The target was the TIGR03067 domain-containing protein from Planctomycetota.

Target sequence: MAKSKPKSPFAGRWRIVSMSAWDESYIDEEEEGYFEFDDKGGGEFHFGYVHGQMDYKPTKRDGEPAVEWTWDGNDEMDPAQGRGWAVVKGDELHGMIFFHGGDDSEFVAQRKDEPDPKPKKPKR

Starting nanobody, numbered sequentially along the chain: QVQLVETGGGSVQAGDSLTLSCAASERISDLYSVGWYRQVPGKEREPVAALNVYIDRTNYADSVEGRFTISRDNAKNTMYLRMSSLKPEDTAVYYCAAREGPPPFGRYYYWGQGTQVTVSS

This is the structural model for those sequences.
Amino acid sequence: MAKSKPKSPFAGRWRIVSMSAWDESYIDEEEEGYFEFDDKGGGEFHFGYVHGQMDYKPTKRDGEPAVEWTWDGNDEMDPAQGRGWAVVKGDELHGMIFFHGGDDSEFVAQRKDEPDPKPKKPKR
Amino acid sequence: QVQLVETGGGSVQAGDSLTLSCAASERISDLYSVGWYRQVPGKEREPVAALNVYIDRTNYADSVEGRFTISRDNAKNTMYLRMSSLKPEDTAVYYCAAREGPPPFGRYYYWGQGTQVTVSS
Repeated sequence: MAKSKPKSPFAGRWRIVSMSAWDESYIDEEEEGYFEFDDKGGGEFHFGYVHGQMDYKPTKRDGEPAVEWTWDGNDEMDPAQGRGWAVVKGDELHGMIFFHGGDDSEFVAQRKDEPDPKPKKPKR
Repeated sequence: QVQLVETGGGSVQAGDSLTLSCAASERISDLYSVGWYRQVPGKEREPVAALNVYIDRTNYADSVEGRFTISRDNAKNTMYLRMSSLKPEDTAVYYCAAREGPPPFGRYYYWGQGTQVTVSS
């Protein structure tokens, strides 16, 4: 009887909550920003006008599941590429993305697979 | 600061050709990328063509690929957009744009004032 493999803790879509280099209005300017990892060493991300395809490798950081990648993509019509890493912390993904010859940013993302809680009423 | 000035706009008939010029206040070889955008009133600017100077590659929007060519003349410090087989749908204000660094510096793109292209049936 073949054993099923557990899912990677980073697999799936992660909604970007914040970045240190850019605010939420930029992150979501075109559509909601995200990182997405498949189970086959690939993935994609999108924030602002940036689209990237990732080639990732699983690793560990301080005993926690982690992922490191290189990426290739575009900012609108300009080619862009770089690297990144992330660590899974519960339902959050924490890491950095680097642009070759450009800026880098910290990011925090939240697992998309979970049902969103209903919006709370505005405070007064 | 990079200043950009477009020239060459005008009115033409469908099927005609037209070449736009963009003079830059800095050497184009010192920029990261240069490009052309266009805007129809009431719509957002859309990209048309880009020349990434850093890796020497061109890209085109699907709607103009095969009809438009971006190029540069470093001696004249000028980039061009050669537009052929023009269609009424190409009617817009055309802007040249430049950036000095790699992404994501998009919000700091330098822009020209624009030149009108009108294509009649």

Every structure and every binding outcome described here was computed, not measured.

## Step 1: I55V, R99Y, P104V

When I55V (CDR2), R99Y and P104V (both CDR3) were applied to the starting design, the first current lead, contact with the target was predicted to weaken. Neither binder could be placed on the target with confidence, so no contacts were available to explain the result. The starting design remained the lead.

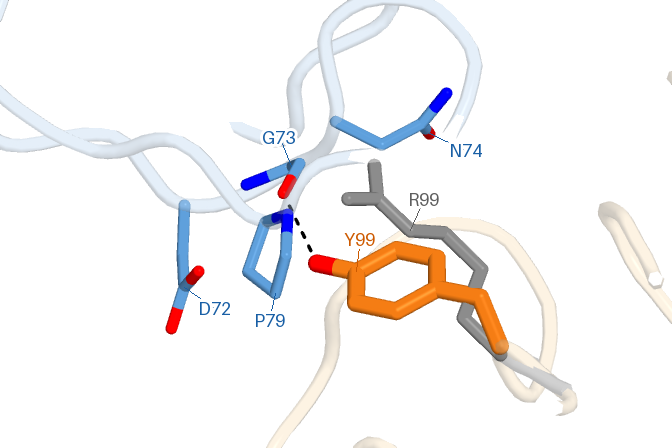
Close-up of R99Y, the old binder laid onto the new pose, with target Asp72, Gly73, Asn74 and Pro79; old side chain gray, new orange, target blue. These views use one predicted model apiece and draw its polar contacts as dashes; a bond that most other predictions lack is treated as absent in the text.

## Step 2: Y54G, P104M

The variant carrying Y54G (CDR2) and P104M (CDR3) was predicted to be a stronger binder than the current lead, and both substitutions were carried forward. Binder Met104 now lay against target Asp103, whereas Gly54 made no lasting contact. The flexible, largely nonpolar Met side chain may have helped, but the two changes were never separated.

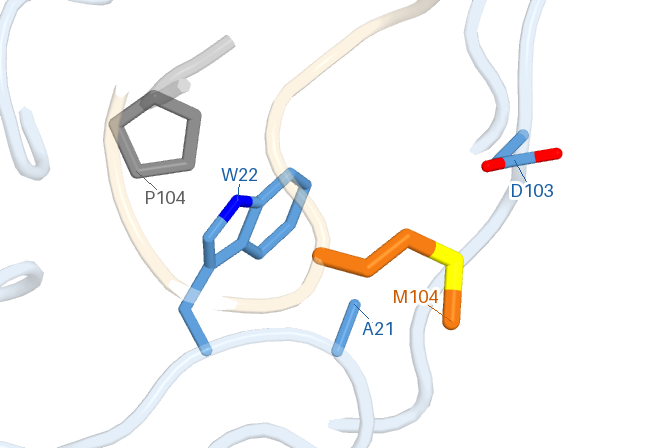
Close-up of P104M, the old binder laid onto the new pose, with target Ala21, Trp22 and Asp103.

## Step 3: R99Q, R107F

It should be noted that R99Q and R107F, both in CDR3, were expected to weaken the complex with the target severely. In the lead, binder Arg99 formed salt bridges with target Asp75 and Asp78, while Arg107 paired with Glu76 and rested on Tyr26. With Gln99 and Phe107 the pose could no longer be trusted. The loss of two positive charges facing acidic residues was the probable cause. The lead was kept.

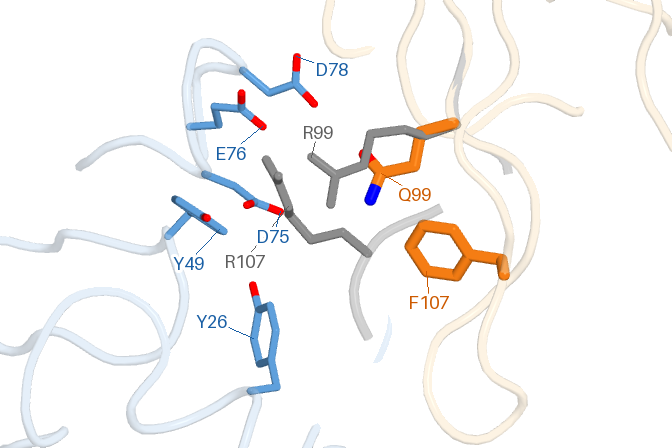
Close-up of R99Q and R107F, the variant laid onto the earlier design's pose, with target Tyr26, Tyr49, Asp75, Glu76 and Asp78.

## Step 4: Y32H, I55Y, R107M

Relative to the current lead, Y32H (CDR1), I55Y (CDR2) and R107M (CDR3) were predicted to have greatly weakened the association with the target. Binder Tyr32 had covered target Gly101 and Gly102, Ile55 had sat against Ala80, Gln81 and His100, and Arg107 had held Glu76 and Tyr26. None of these contacts could be assigned reliably afterward. Met107 removed a positive charge, a plausible contributor, but the three effects could not be divided. The lead did not change.

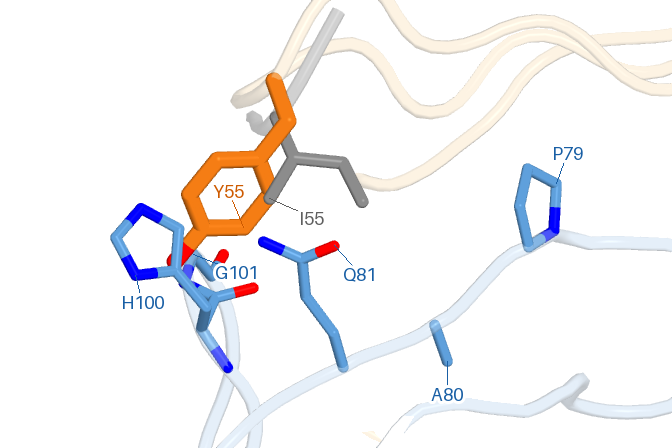
Close-up of I55Y, the variant laid onto the earlier design's pose, with target Pro79, Ala80, Gln81, His100 and Gly101.

## Step 5: N52L, R99Y

Against the target, the variant with N52L (CDR2) and R99Y (CDR3) was predicted to perform far worse than the current lead, which therefore stood. The side chain of binder Asn52 had hydrogen-bonded to the backbone of target Pro79 and lain against that residue; Arg99 had bridged Asp75 and Asp78. The variant gave no dependable pose. Leucine cannot form a side-chain hydrogen bond and tyrosine carries no positive charge, so either loss could have mattered.

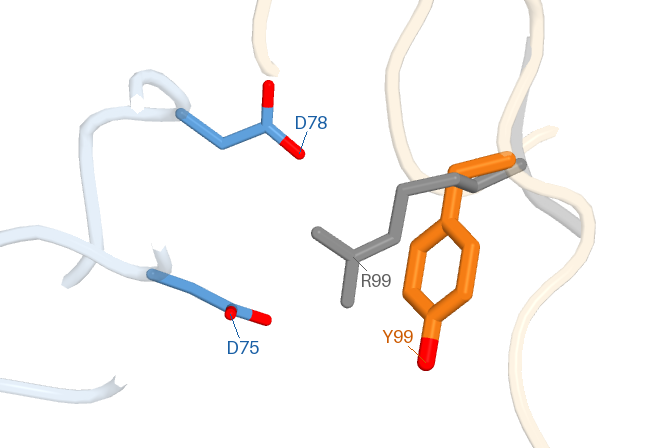
Close-up of R99Y, the variant laid onto the earlier design's pose, with target Asp75 and Asp78.

## Step 6: Y32W, R57Y

In simulations of the complex, the variant with Y32W (CDR1) and R57Y (CDR2) was predicted to bind far less favorably than the current lead. Binder Arg57 had formed a salt bridge with target Asp72, a hydrogen bond to Gln81 and contact with Pro79, while Tyr32 had covered Gly101 and Gly102. Confidence in the pose vanished with the pair. Trp32 added bulk and Tyr57 removed charge; which counted for more was unresolved. Neither was adopted.

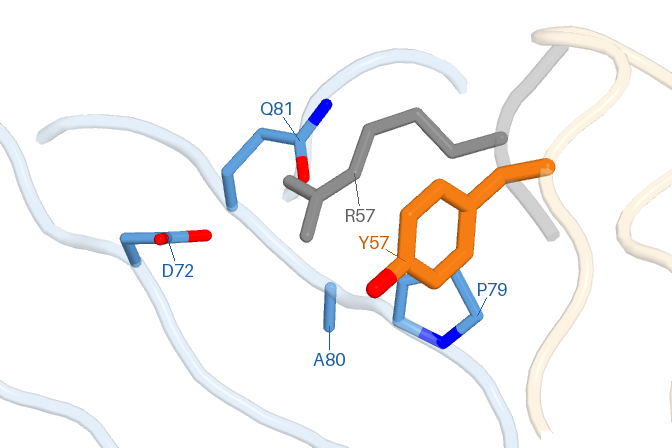
Close-up of R57Y with target Asp72, Pro79, Ala80 and Gln81.

## Step 7: S33E, N59F

When S33E (CDR1) and N59F (CDR2) were applied, contact with the target was predicted to weaken greatly. Binder Ser33 had hydrogen-bonded to target Asp78. Asn59 had hydrogen-bonded to Asn74 and to the backbone of Met77, and had also touched Pro79. No reliable contacts remained. Glu33 would have brought a negative charge toward an aspartate, which probably disfavored it, although N59F may have done equal harm. The lead was retained.

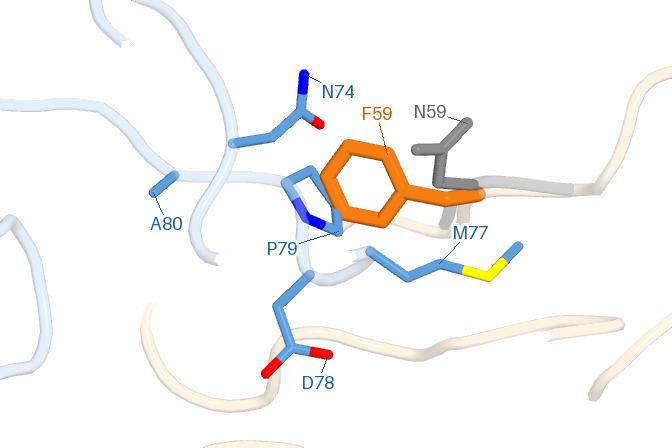
Close-up of N59F, the variant laid onto the earlier design's pose, with target Asn74, Met77, Asp78, Pro79 and Ala80.

## Step 8: I55L

The I55L variant, changed only in CDR2, was predicted to be about the same as the current lead in binding, and Ile55 was kept. Binder Leu55 touched the same target residues as Ile55 had: Ala80, Gln81 and His100. The two side chains are isomers, equal in size and hydrophobicity, which probably explains the tie.

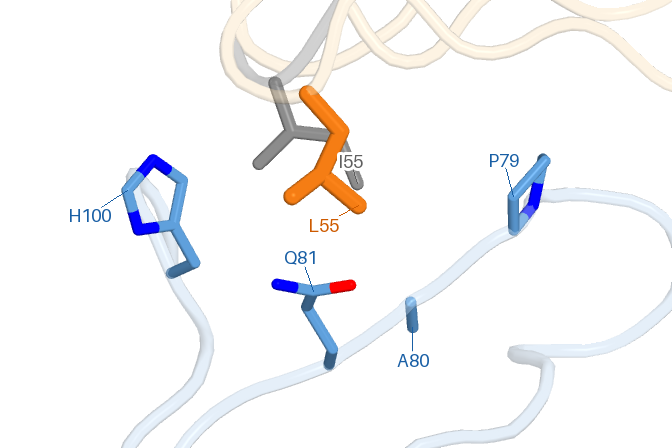
Close-up of I55L with target Pro79, Ala80, Gln81 and His100.

## Step 9: Y32L, G106I

It should be noted that Y32L (CDR1) and G106I (CDR3) were expected to weaken the complex with the target severely. Binder Tyr32 had covered target Gly101 and Gly102; Gly106 had made no lasting contact. The pose became unreliable. Leu32 lacked an aromatic ring, but Trp32 had also failed in company, so aromaticity alone could not account for the preference, and Ile106 may have contributed. The lead stayed in place.

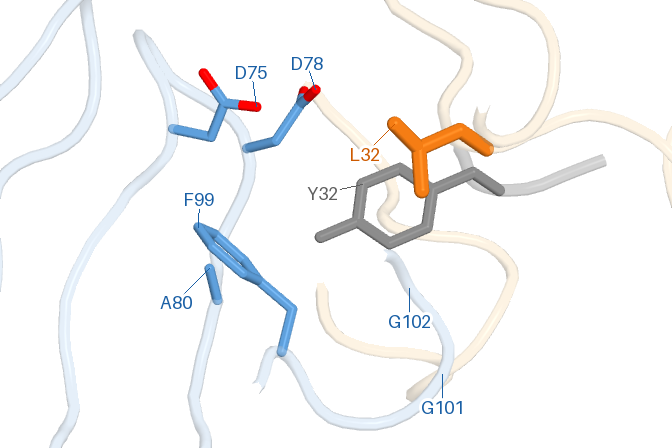
Close-up of Y32L with target Asp75, Asp78, Ala80, Phe99, Gly101 and Gly102.

## Step 10: P102G, M104P

Relative to the current lead, P102G and M104P, both in CDR3, were predicted to have strengthened the association with the target, and both entered the lead. Binder Pro102 had rested on target Phe99 and Gly102; Gly102 of the binder only grazed the target's Gly102 and Asp103. Residue 104 moved from Asp103, as Met, to Trp22, as Pro. The nonpolar proline probably suited the aromatic Trp22, though the gain belonged to the pair.

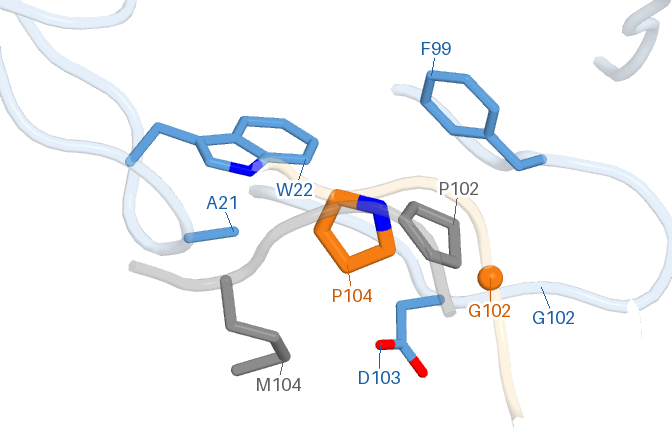
Close-up of P102G and M104P with target Ala21, Trp22, Phe99, Gly102 and Asp103.

## Step 11: F105P

Against the target, the F105P variant was predicted to perform better than the current lead, and this single CDR3 substitution was adopted. Binder Phe105 had made only slight contact with target Trp22 and Tyr26. Pro105 settled against Tyr26 and Tyr49, and neighboring Pro104 also gained Tyr26. The smaller proline may simply have allowed a closer fit to these aromatic residues.

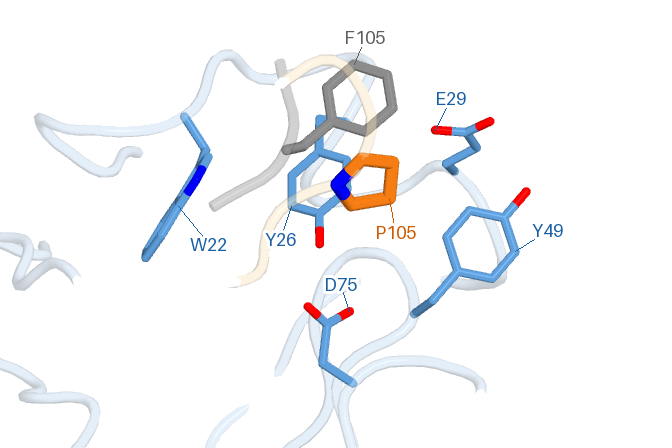
Close-up of F105P with target Trp22, Tyr26, Glu29, Tyr49 and Asp75.

## Step 12: N59H, P103V

In simulations of the complex, the variant with N59H (CDR2) and P103V (CDR3) was predicted to bind far less favorably than the current lead. Binder His59 still touched target Pro79 but lost the contact with Met77 and the hydrogen bond to its backbone. Val103 kept Phe99 and exchanged Asp75 for Trp22. The lost hydrogen bond was a likely factor, but P103V could not be excluded. The lead was unaltered.

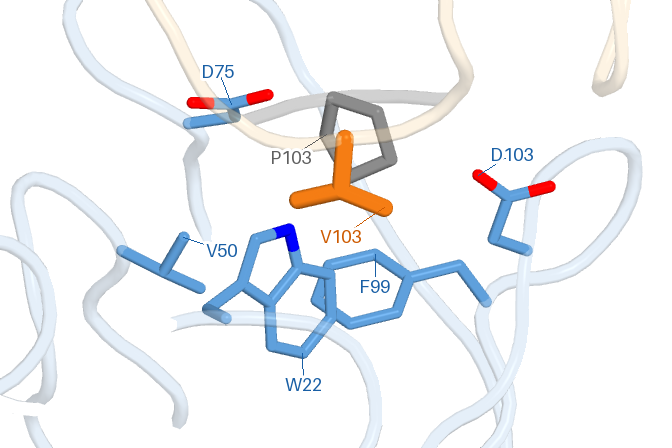
Close-up of P103V with target Trp22, Val50, Asp75, Phe99 and Asp103.

## Step 13: I55L, Y109Q

When I55L (CDR2) and Y109Q (CDR3) were applied, contact with the target was predicted to persist almost unchanged, and the lead was kept. Binder Leu55 held target Ala80, Gln81 and His100 but released Pro79, and Pro103 lost Asp75. Residue 109 made no lasting contact as either Tyr or Gln, which fits its apparent tolerance of a polar replacement.

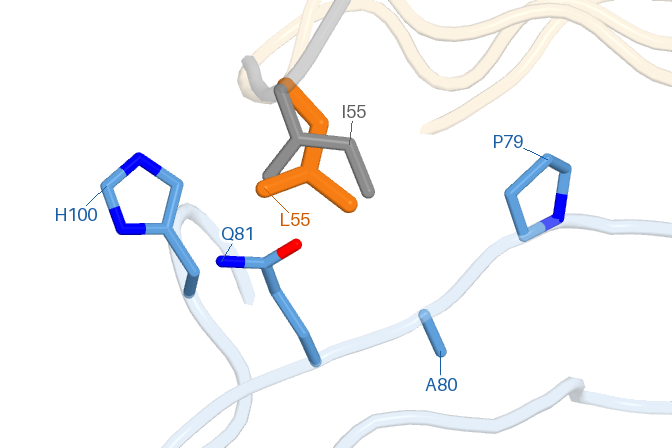
Close-up of I55L with target Pro79, Ala80, Gln81 and His100.

## Step 14: I55L, R57A, P104M

The variant with I55L, R57A (both CDR2) and P104M (CDR3) was predicted to be about the same as the current lead in binding, so none of the three was taken up. Binder Ala57 kept only target Pro79, losing the salt bridge with Asp72 and the hydrogen bond to Gln81. Met104 touched Trp22 and Tyr26 more lightly than Pro104 had. The contacts did not explain why such losses cost so little.

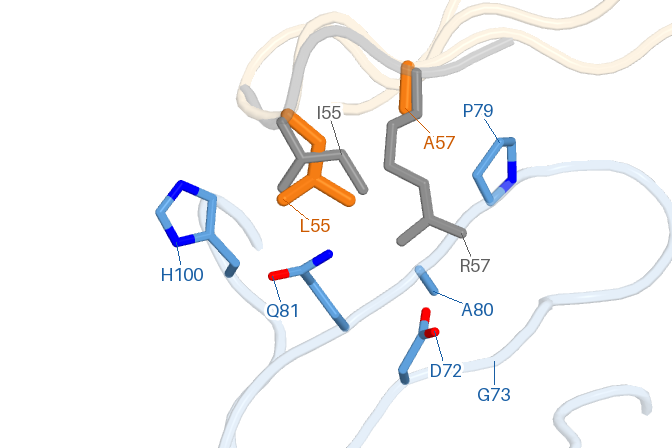
Close-up of I55L and R57A with target Asp72, Gly73, Pro79, Ala80, Gln81 and His100.

## Step 15: V34M, P104M

It should be noted that V34M (CDR1) and P104M (CDR3) were expected to leave the complex with the target about unchanged; the lead remained as it was. Binder residue 34 made no lasting contact before or after. Met104 again only brushed target Trp22 and Tyr26, where Pro104 had sat firmly. Both residues are nonpolar, which may be why the exchange was tolerated.

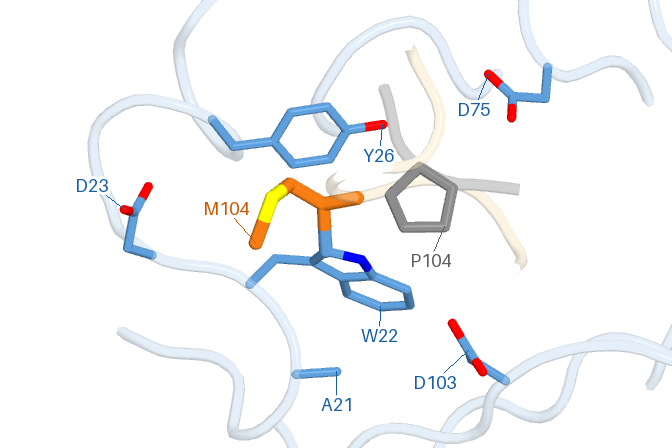
Close-up of P104M with target Ala21, Trp22, Asp23, Tyr26, Asp75 and Asp103.

## Step 16: A50T, P103Y

Relative to the current lead, A50T (CDR2) and P103Y (CDR3) were predicted to have greatly weakened the association with the target. Binder Ala50 had lain against target Met77 and Asp78, and Pro103 against Asp75 and Phe99. The variant's pose was too uncertain to read. Crowding by the larger Thr50 was plausible, but the two substitutions were not tested apart. The lead was preserved.

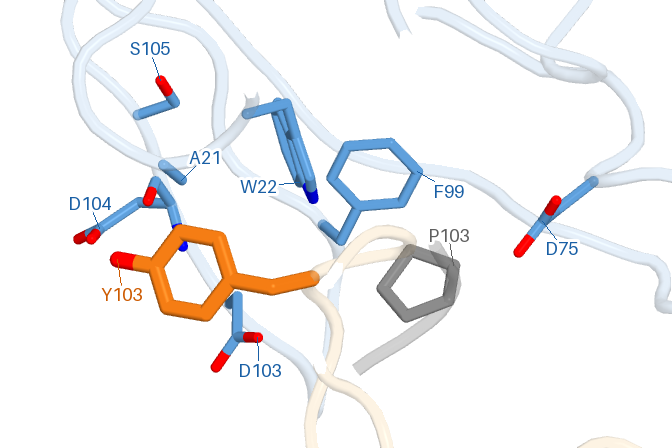
Close-up of P103Y, the variant laid onto the earlier design's pose, with target Ala21, Trp22, Asp75, Phe99, Asp103, Asp104 and Ser105.

## Step 17: N59D

Against the target, the N59D variant was predicted to perform far worse than the current lead, which was kept. This lone CDR2 substitution left binder residue 59 touching target Pro79, but removed its contact with Met77 and the hydrogen bond to the Met77 backbone. Ile55 also lost Pro79. The new negative charge was probably unwelcome on a surface rich in aspartate.

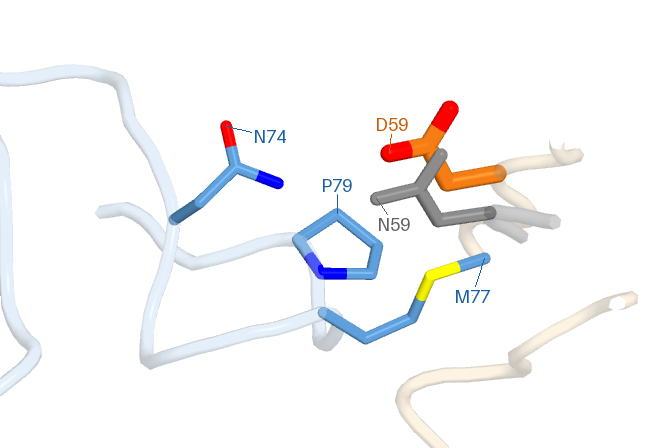
Close-up of N59D with target Asn74, Met77 and Pro79.

## Step 18: I55L, P104M, Y109Q

In simulations of the complex, the variant with I55L (CDR2), P104M and Y109Q (both CDR3) was predicted to bind more favorably than the current lead, and all three were adopted. Binder Leu55 held target Ala80, Gln81 and His100, Met104 only skimmed Tyr26, and Gln109 made no lasting contact. Elsewhere, Arg107 gained Tyr49 and a salt bridge with Glu76. That added charge pairing may have helped, but no one substitution could be credited.

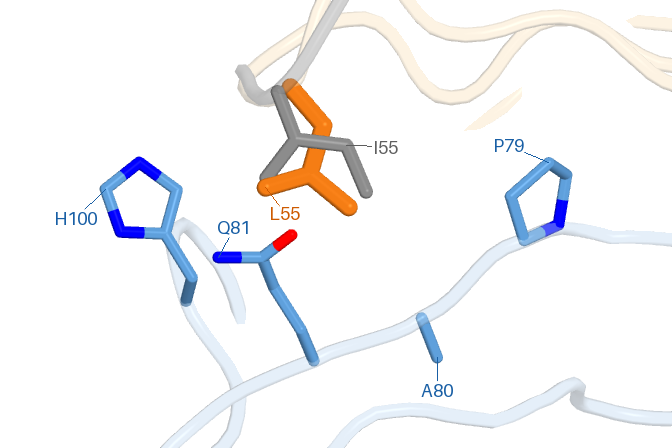
Close-up of I55L with target Pro79, Ala80, Gln81 and His100.

## The resulting design

The last lead was the overall best, predicted to be far better than the starting design and placed on the target with confidence. Whether it binds in reality is unknown.

Final design: QVQLVETGGGSVQAGDSLTLSCAASERISDLYSVGWYRQVPGKEREPVAALNVGLDRTNYADSVEGRFTISRDNAKNTMYLRMSSLKPEDTAVYYCAAREGGPMPGRYQYWGQGTQVTVSS

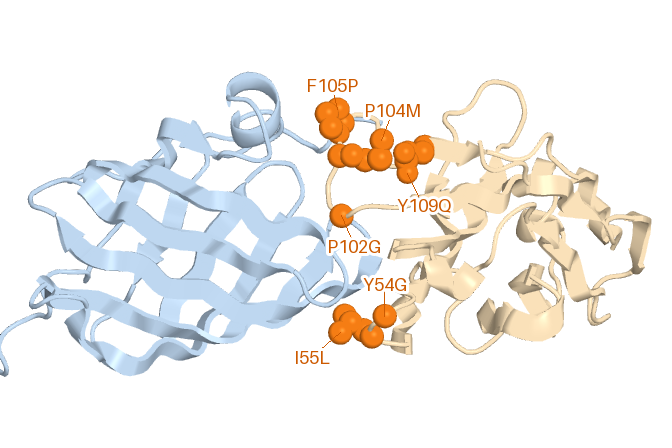
The whole final complex, target pale blue and binder pale orange, with the side chains that differ from the start as orange spheres.

The predictions favored a binder that met this target's acidic strands with positive charge. Arg99 faced Asp75 and Asp78, and Arg107 faced Asp75 and Glu76; every neutral replacement at either position fared worse, though always alongside other changes. Arg57 was less clear-cut, since Ala57 was tolerated in one combination while Tyr57 appeared in a failed one.

Asn59 had the firmest support. Its side chain hydrogen-bonded to the Met77 backbone, and Asp alone was predicted to be very damaging; Phe and His also failed, in company. Asn52, bound similarly to Pro79, and the small Ser33 and Ala50 were each best left alone on thinner, paired evidence. Tyr32, over Gly101 and Gly102, was never replaced successfully, but never tested alone.

Position 55 called for a midsized hydrophobic residue, Ile or Leu, against Ala80, Gln81 and His100. In CDR3, Pro103 reached Trp22, Tyr26, Val50, Asp75 and Phe99, and both variants there failed in pairs. Pro105 was favored over Phe beside Tyr26, while position 104 accepted Pro or Met. What the predictions advised against was acidic side chains near the aspartates, loss of the CDR3 arginines, and added bulk where small residues fitted closely.